# Reshaping a nanobody against the transcriptional regulator Nlp

The starting design was a 125-residue nanobody modelled against Nlp, a putative transcriptional regulator from Gammaproteobacteria, with all three of its CDR loops touching the target. Every structure and binding outcome here was computed by prediction rather than measured.

Target sequence: MADLDWHNAKIIAELRMKAQKSLRQLSEENELSPNTLAQALQRPYPKAERIIAAAIGVSPQTIWPSRYNTDGSTSRRKGKRSIAKSNPDYIAIEYKGGKK

Starting nanobody: QVQLVESGGGSVQAGGSLRLSCAASGSIDTILTMGWFRQAPGKEREGVAALNTVFDRTYYANSVKGRFTVSLDNAKNTVYLQMNSLKPEDTALYYCAAATIVRRSRFLESTVKYWGQGTQVTVSA

Modelled complex:
């Protein structure tokens, strides 16, 4: 399963070939910190995986088959990094009304 | 490839309501933004409402805020536009639109990759 995941170098190369962007550039275009999308190379990060995969023109499970069930739903996380401290409302959703 | 099929258009008197539907099929995993544009006769097509499916953000044109609501049913891959308190000025051909990128909170026509065929909404006085 993990053997079928694209190597990180392939992901970076495909992004350059298909979208003419680095992961840093793609992160900034999505109003994320420059290193945010690169975290998907390290561990499961479904939102970042969708952004990278869409820029390349494939589904996230094409790039990371090990992270998804056969029906396309996400599988359990690669390793334990979900820190559920006493702050369960950590997810921040930002909406700027379409103006900078 | 992605196909978008709209339904729910029709004629209604001012003050009435309609719900538009747009079912997506094909390579839908690559769709990051879905929304609605409209074009009245003799006017340029304008954005109406949109949903950013990655960050769950919505956008509405000022002319429809408080009257229109965009929503998504992930199980059916269908985006809806609930249109309440309709006015004659809402008369237009309504298009479902989808994009494979997420650049800003607004849904710009220049970023649209897939269009539906359009469904007519007519609001009589």
């Amino acid at each position: 399963m993990a053997d079928l995941d694209w190597h990180n170098a392939k992901i970076i190369a495909e992004l350059r070939m298909k979208a003419q962007k680095s992961l840093r550039q793609l992160s900034e275009e999505n109003e994320l910190s420059p290193n945010t999308l690169a975290q998907a190379l390290q561990r499961p990060y479904p939102k970042a995986e969708r952004i990278i995969a869409a820029a390349i023109g494939v589904s996230p499970q094409t790039i990371w088959p090990s992270r998804y069930n056969t029906d396309g739903s996400t599988s359990r996380r690669k390793g334990k990094r979900s820190i559920a401290k006493s702050n369960p409302d950590y997810i921040a959703i930002e909406y700027k009304g379409g103006k900078k | 490839q992605v196909q978008l099929v709209e339904s729910g258009g029709g004629s209604v008197q001012a003050g009435g309501s309609l719900r538009l539907s747009c079912a997506a099929s094909g390579s839908i995993d690559t769709i990051l933004t879905m929304g609605w544009f409209r074009q009245a006769p003799g006017k340029e097509r304008e954005g109406v409402a949109a949903l950013n499916t990655v960050f769950d953000r919505t956008y509405y044109a000022n002319s429809v805020k408080g009257r229109f609501t965009v929503s998504l049913d992930n199980a059916k891959n269908t985006v809806y536009l609930q249109m309440n308190s309709l006015k004659p000025e809402d008369t237009a051909l309504y298009y479902c639109a989808a994009a494979t990128i997420v650049r800003r909170s607004r849904f710009l026509e220049s970023t649209v990759k897939y269009w539906g065929q359009g469904t007519q909404v007519t609001v009589s006085a």

Residues are numbered sequentially along each chain, not by an antibody scheme. In CDR1, binder L32 lay against the target's helical R50, I51 and A54, while binder D29 and T30 rested on the target loop from G57 to S59. In CDR2, T53 hydrogen-bonded to target R50, V54 touched target K47 and I51, and F55 leaned on the target's own L32. From CDR3, V102 met target N30, and S105 reached target Y95 and G98.

## Trial 1: Positions 53 and 103

Changing T to I at position 53 and R to T at position 103 reduced predicted binding. Binder T53 had hydrogen-bonded to target R50 through both backbone and side chain, while R103 only grazed target E29. The variant could not be placed reliably. Isoleucine lacks threonine's hydroxyl, a plausible cause, though neither substitution was tested alone.

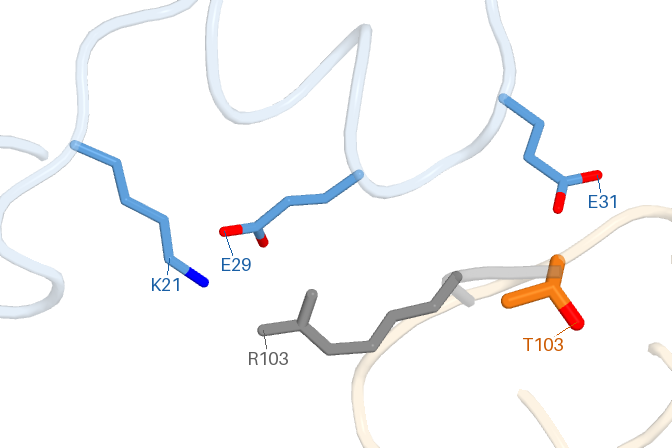
R to T at binder position 103 near target K21, E29 and E31, with the old side chain gray, the new one orange and target residues blue. In every panel, a dashed line is a polar contact in that particular model; only those that persist from model to model count as bonds in the text.

## Trial 2: Positions 53 and 100

With T to S at position 53 and T to N at position 100, predicted binding improved. Serine keeps the hydroxyl while dropping a methyl group, and it preserved the hydrogen bonding to target R50. Binder N100 brushed target A54 and A55, where threonine had brushed only A54. The pose shifted, and the credit could not be divided. Both substitutions were carried forward.

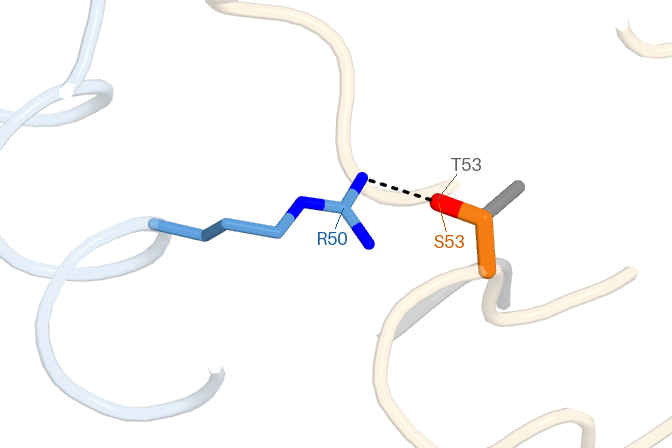
T to S at binder position 53, beside target R50.

## Trial 3: Position 32

L to I at position 32 sharply reduced predicted binding. The binder's leucine had nestled against target R50, I51 and A54, but isoleucine gave no dependable pose. The two are equally large and similarly hydrophobic, so shape probably mattered: isoleucine branches closer to the backbone and may fit this helix surface poorly.

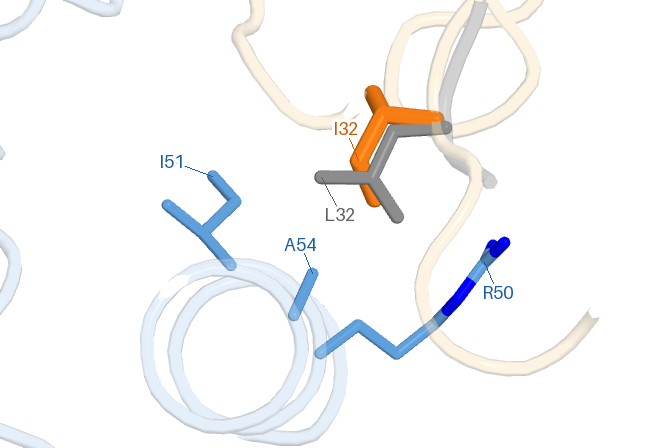
L to I at binder position 32, overlaid on the earlier pose with target R50, I51 and A54.

## Trial 4: Positions 30 and 102

T to K at position 30, paired with V to N at position 102, left predicted binding greatly reduced. Binder T30 had rested on target A54 and G57, and V102 had lain against target N30 while hydrogen-bonding to it through the backbone. No convincing pose remained. A long, charged lysine or a polar asparagine could each have disturbed a close fit.

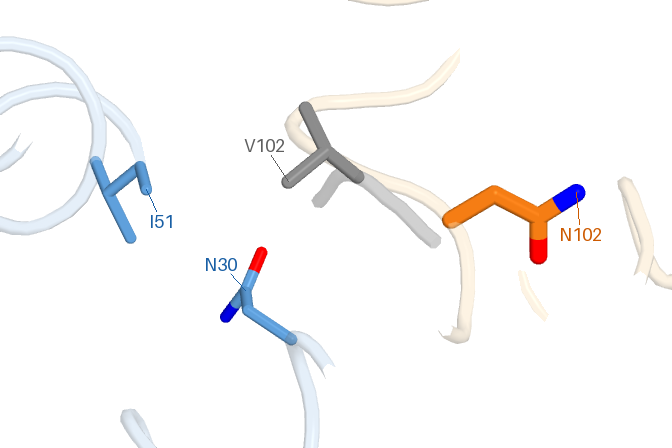
V to N at binder position 102, overlaid on the earlier pose with target N30 and I51.

## Trial 5: Position 107

Substituting F to W at position 107 improved predicted binding. Neither aromatic residue kept steady contact with the target, but its CDR3 neighbours gained contacts: binder V102 now touched target I51, and R103 hydrogen-bonded to the backbone of target E29. The larger ring may have helped indirectly by adjusting the loop. W107 was kept.

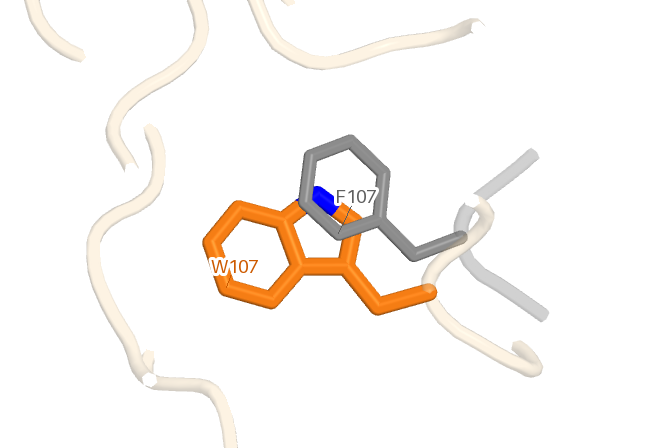
F to W at binder position 107, with no target residue close enough to be drawn.

## Trial 6: Position 101

After I to T at position 101, predicted binding was essentially unchanged. The pose moved, but threonine sat against target E29 and N30 as isoleucine had. These polar neighbours apparently did not demand a fully hydrophobic partner. The best design so far retained I101.

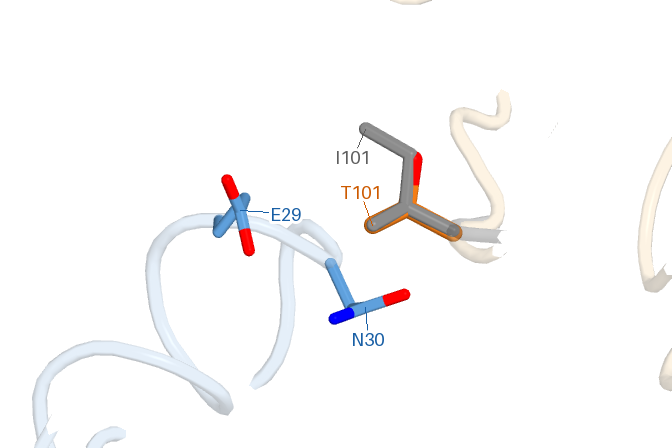
I to T at binder position 101, next to target E29 and N30.

## Trial 7: Positions 32 and 56

L to M at position 32 with D to G at position 56 reduced predicted binding by a wide margin. Binder L32 had covered target R50, I51 and A54, whereas D56 had no lasting target contact. The variant's placement was uncertain. Flexible methionine may have been a poor stand-in for leucine, though glycine could also have loosened CDR2.

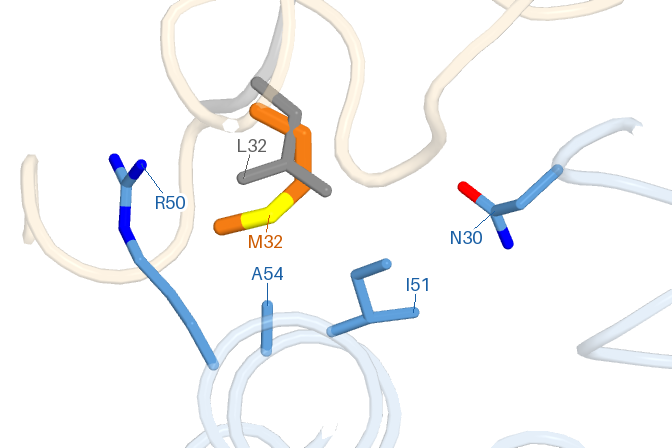
L to M at binder position 32, with target N30, R50, I51 and A54.

## Trial 8: Positions 57 and 103

R to S at both position 57 and position 103 improved predicted binding. Binder position 57 had no steady target contact before or after. R103 had formed a salt bridge with target E31 and a hydrogen bond to the backbone of target E29, while S103 merely skimmed E31 in a shifted pose. Those losses do not explain the gain, but they suggest the salt bridge was dispensable. Both serines joined the best design so far.

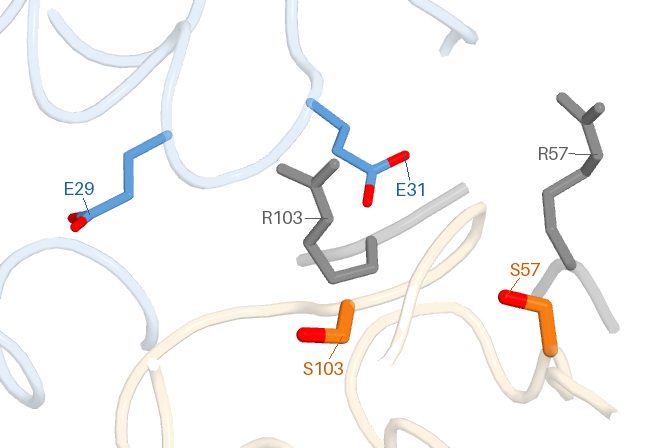
R to S at binder positions 57 and 103, with target E29 and E31.

## Trial 9: Positions 105 and 111

The combination of S to T at position 105 and T to R at position 111 left predicted binding about the same. Binder S105 by now hydrogen-bonded to target E31 through backbone and side chain, and threonine kept this while adding some packing. As the pose shifted, R111 reached the backbone of target E29 and formed a salt bridge with E31, where T111 had held no steady contact. The extra contacts brought no clear benefit, and neither substitution was kept.

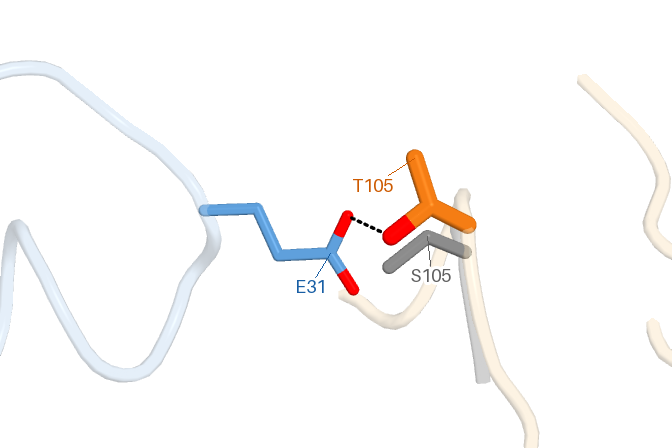
S to T at binder position 105, beside target E31.

## Trial 10: Position 111

On its own, T to R at position 111 also left predicted binding effectively unchanged. Unlike the binder's threonine, arginine hydrogen-bonded to the backbone of target E29, although this shifted pose lacked the salt bridge. Tethering a flexible side chain may cost about as much as such a bond returns. T111 stayed.

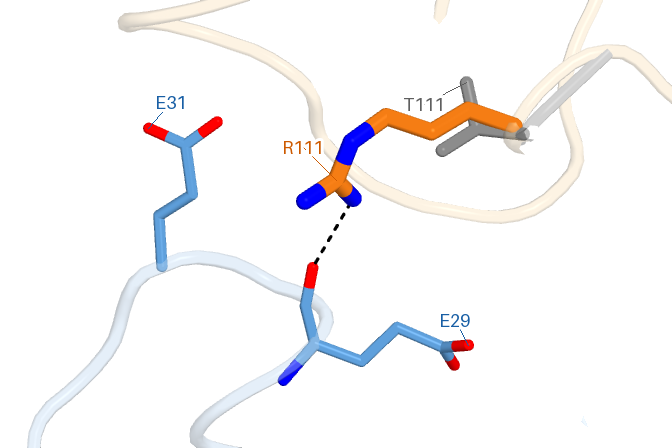
T to R at binder position 111 near target E29 and E31, with the old binder overlaid on the new pose.

## Trial 11: Positions 32 and 53

Predicted binding was heavily reduced by L to T at position 32 together with S to R at position 53. Binder L32 had lain on target I51 and A54, and S53 had hydrogen-bonded to target R50. The variant found no trustworthy pose. Threonine offers less hydrophobic surface, and arginine would bring bulk and a like charge up to R50, so either could have been responsible.

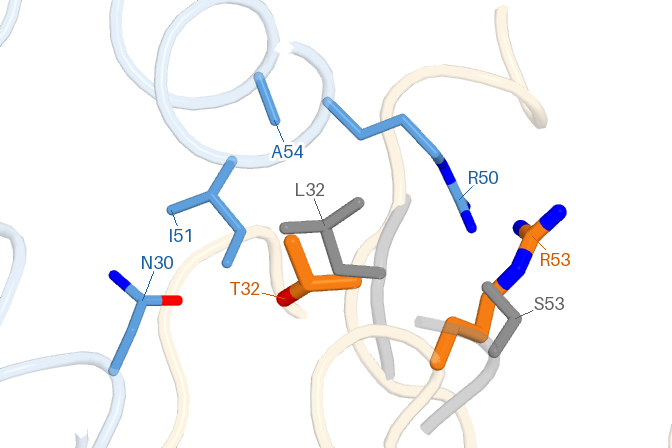
L to T at binder position 32 and S to R at 53, overlaid on the earlier pose with target N30, R50, I51 and A54.

## Trial 12: Positions 32 and 102

L to S at position 32 and V to N at position 102 strongly reduced predicted binding. Binder L32 and V102 had both pressed on target I51, with L32 also touching target A54 and V102 target N30. No reliable complex emerged. Polar replacements probably left this hydrophobic patch poorly covered, though their separate effects remained unknown.

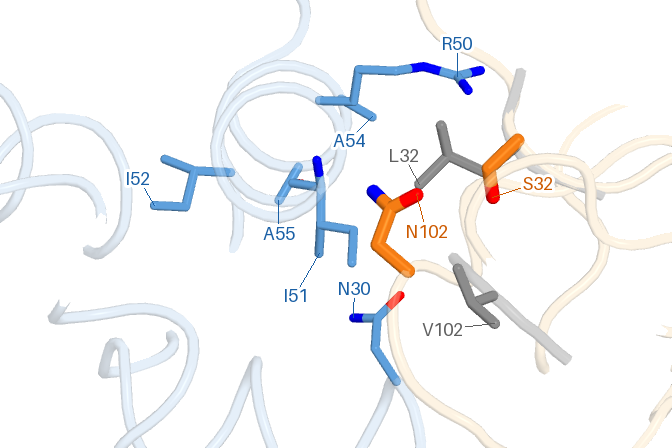
L to S at binder position 32 and V to N at 102, overlaid on the earlier pose with target residues including N30, I51 and A54.

## Trial 13: Position 53

S to D at position 53 left predicted binding roughly unchanged. Aspartate kept the backbone hydrogen bond to target R50 and replaced serine's side-chain bond with a salt bridge. Meanwhile, binder V54 lost its contact with target I51, which may have offset the favorable charge pairing. S53 was retained.

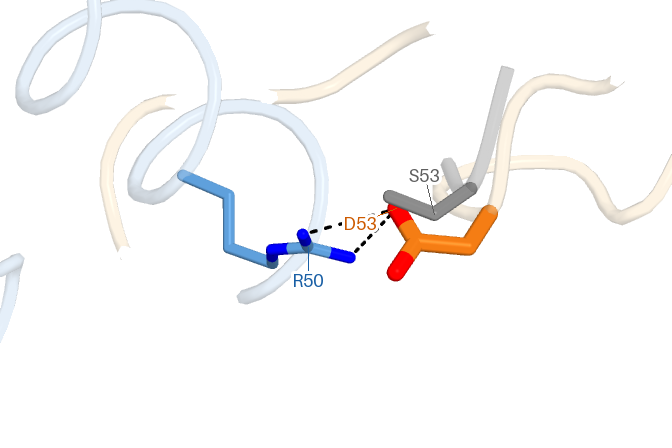
S to D at binder position 53, facing target R50.

## Trial 14: Positions 55 and 106

F to R at position 55 plus R to Y at position 106 greatly reduced predicted binding. Binder F55 had rested on target L32 and K47, and R106 had only grazed target E31. The nanobody took up a different pose, with R55 hydrogen-bonded to the backbone of target E31 and Y106 to that of E29. Losing the ring's nonpolar contact is a plausible cause, but the tyrosine may have contributed.

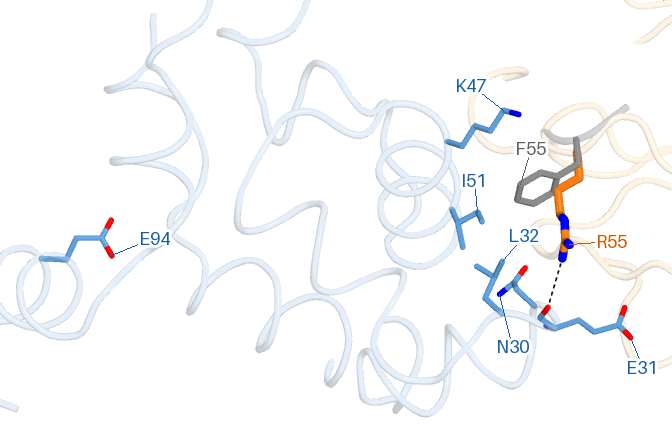
F to R at binder position 55, with target residues including E31, L32 and K47.

## Trial 15: Positions 104 and 105

With R to N at position 104 and S to L at position 105, predicted binding was reduced. In a shifted pose, both binder residues kept their backbone hydrogen bonds to target E31. However, asparagine lost arginine's side-chain bond to the E31 backbone, and leucine offered only packing where serine's hydroxyl had bonded. Together, the losses suggest that polar side-chain contacts mattered here.

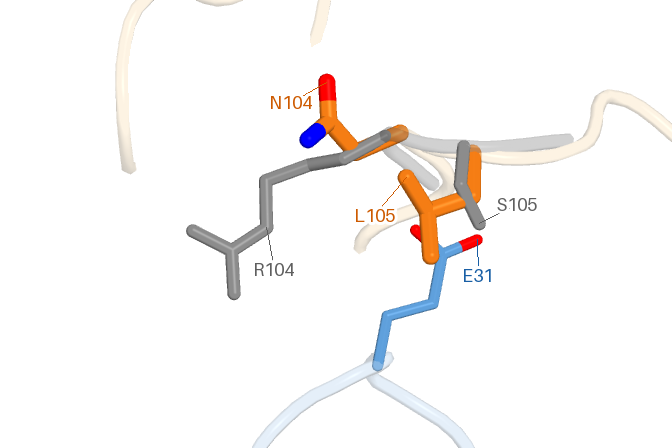
R to N at binder position 104 and S to L at 105 near target E31, with the old binder overlaid on the new pose.

## Trial 16: Position 103

S to G at position 103 reduced predicted binding. Both residues made only glancing contact with target E31, so direct contacts do not account for the result. The pose shifted, and glycine may have made CDR3 too flexible.

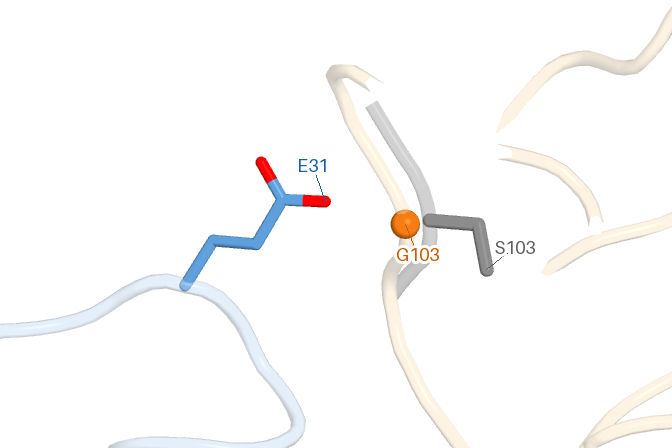
S to G at binder position 103 near target E31, with the old binder overlaid on the new pose.

## Trial 17: Positions 53 and 105

Predicted binding was about the same after S to D at position 53 and S to T at position 105. Binder D53 again formed a salt bridge with target R50, and T105 kept the hydrogen bonds to target E31 while packing against it. The pose shifted and binder V54 again lost contact with target I51, perhaps cancelling any gain. Neither substitution was adopted.

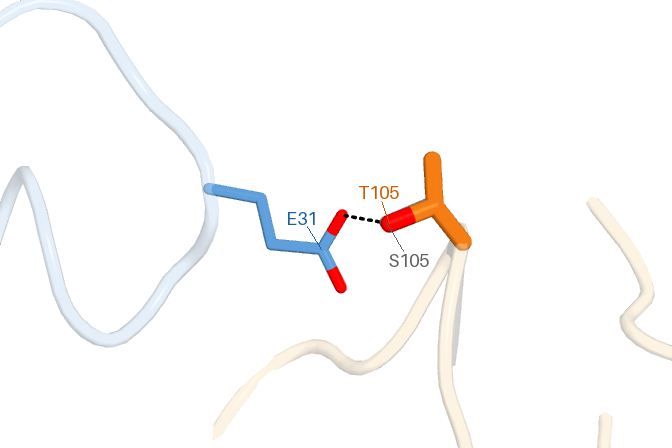
S to T at binder position 105 beside target E31, with the old binder overlaid on the new pose.

## The best design and what the target favors

The best design overall came from trial 8 and carried T to S at position 53, R to S at 57 and 103, T to N at 100, and F to W at 107. Its predicted binding was greatly improved over the start, and its interface was modelled with confidence.

Final nanobody: QVQLVESGGGSVQAGGSLRLSCAASGSIDTILTMGWFRQAPGKEREGVAALNSVFDSTYYANSVKGRFTVSLDNAKNTVYLQMNSLKPEDTALYYCAAANIVSRSRWLESTVKYWGQGTQVTVSA

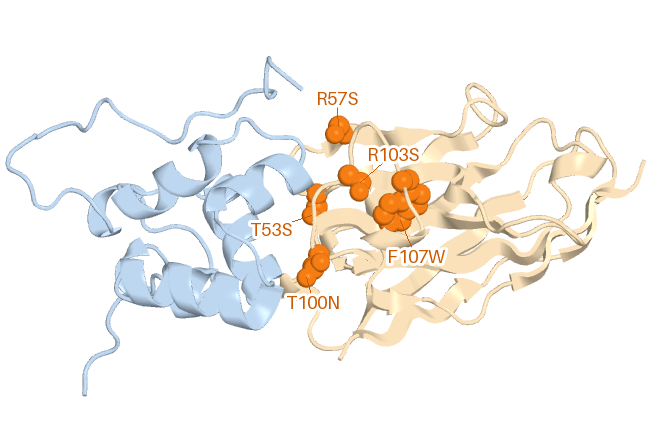
The final complex, with the target pale blue, the binder pale orange and side chains that differ from the start shown as orange spheres.

The predictions favor nonpolar cover for the target helix around I51 and A54, supplied by binder L32, V54 and V102, with F55 against target L32 and K47. Binder position 32 appears to need leucine's shape, since even isoleucine lost the pose. The evidence for V102 and F55 is weaker, because they changed only alongside other residues.

At the polar contacts, they favor a small hydrogen-bonding side chain at binder position 53 facing target R50, with serine and aspartate about equal. Target E31 suits arginine at binder position 104 and serine or threonine at 105. Tryptophan is preferred to phenylalanine at 107, probably for the loop's shape.

The changes to avoid, by these predictions, are replacing binder L32, putting glycine at 103 and, more tentatively, adding bulk at 53 or polarity at 102. Extra salt bridges to target R50 or E31 brought no clear predicted gain, so they seem a poor reason to disturb the packing.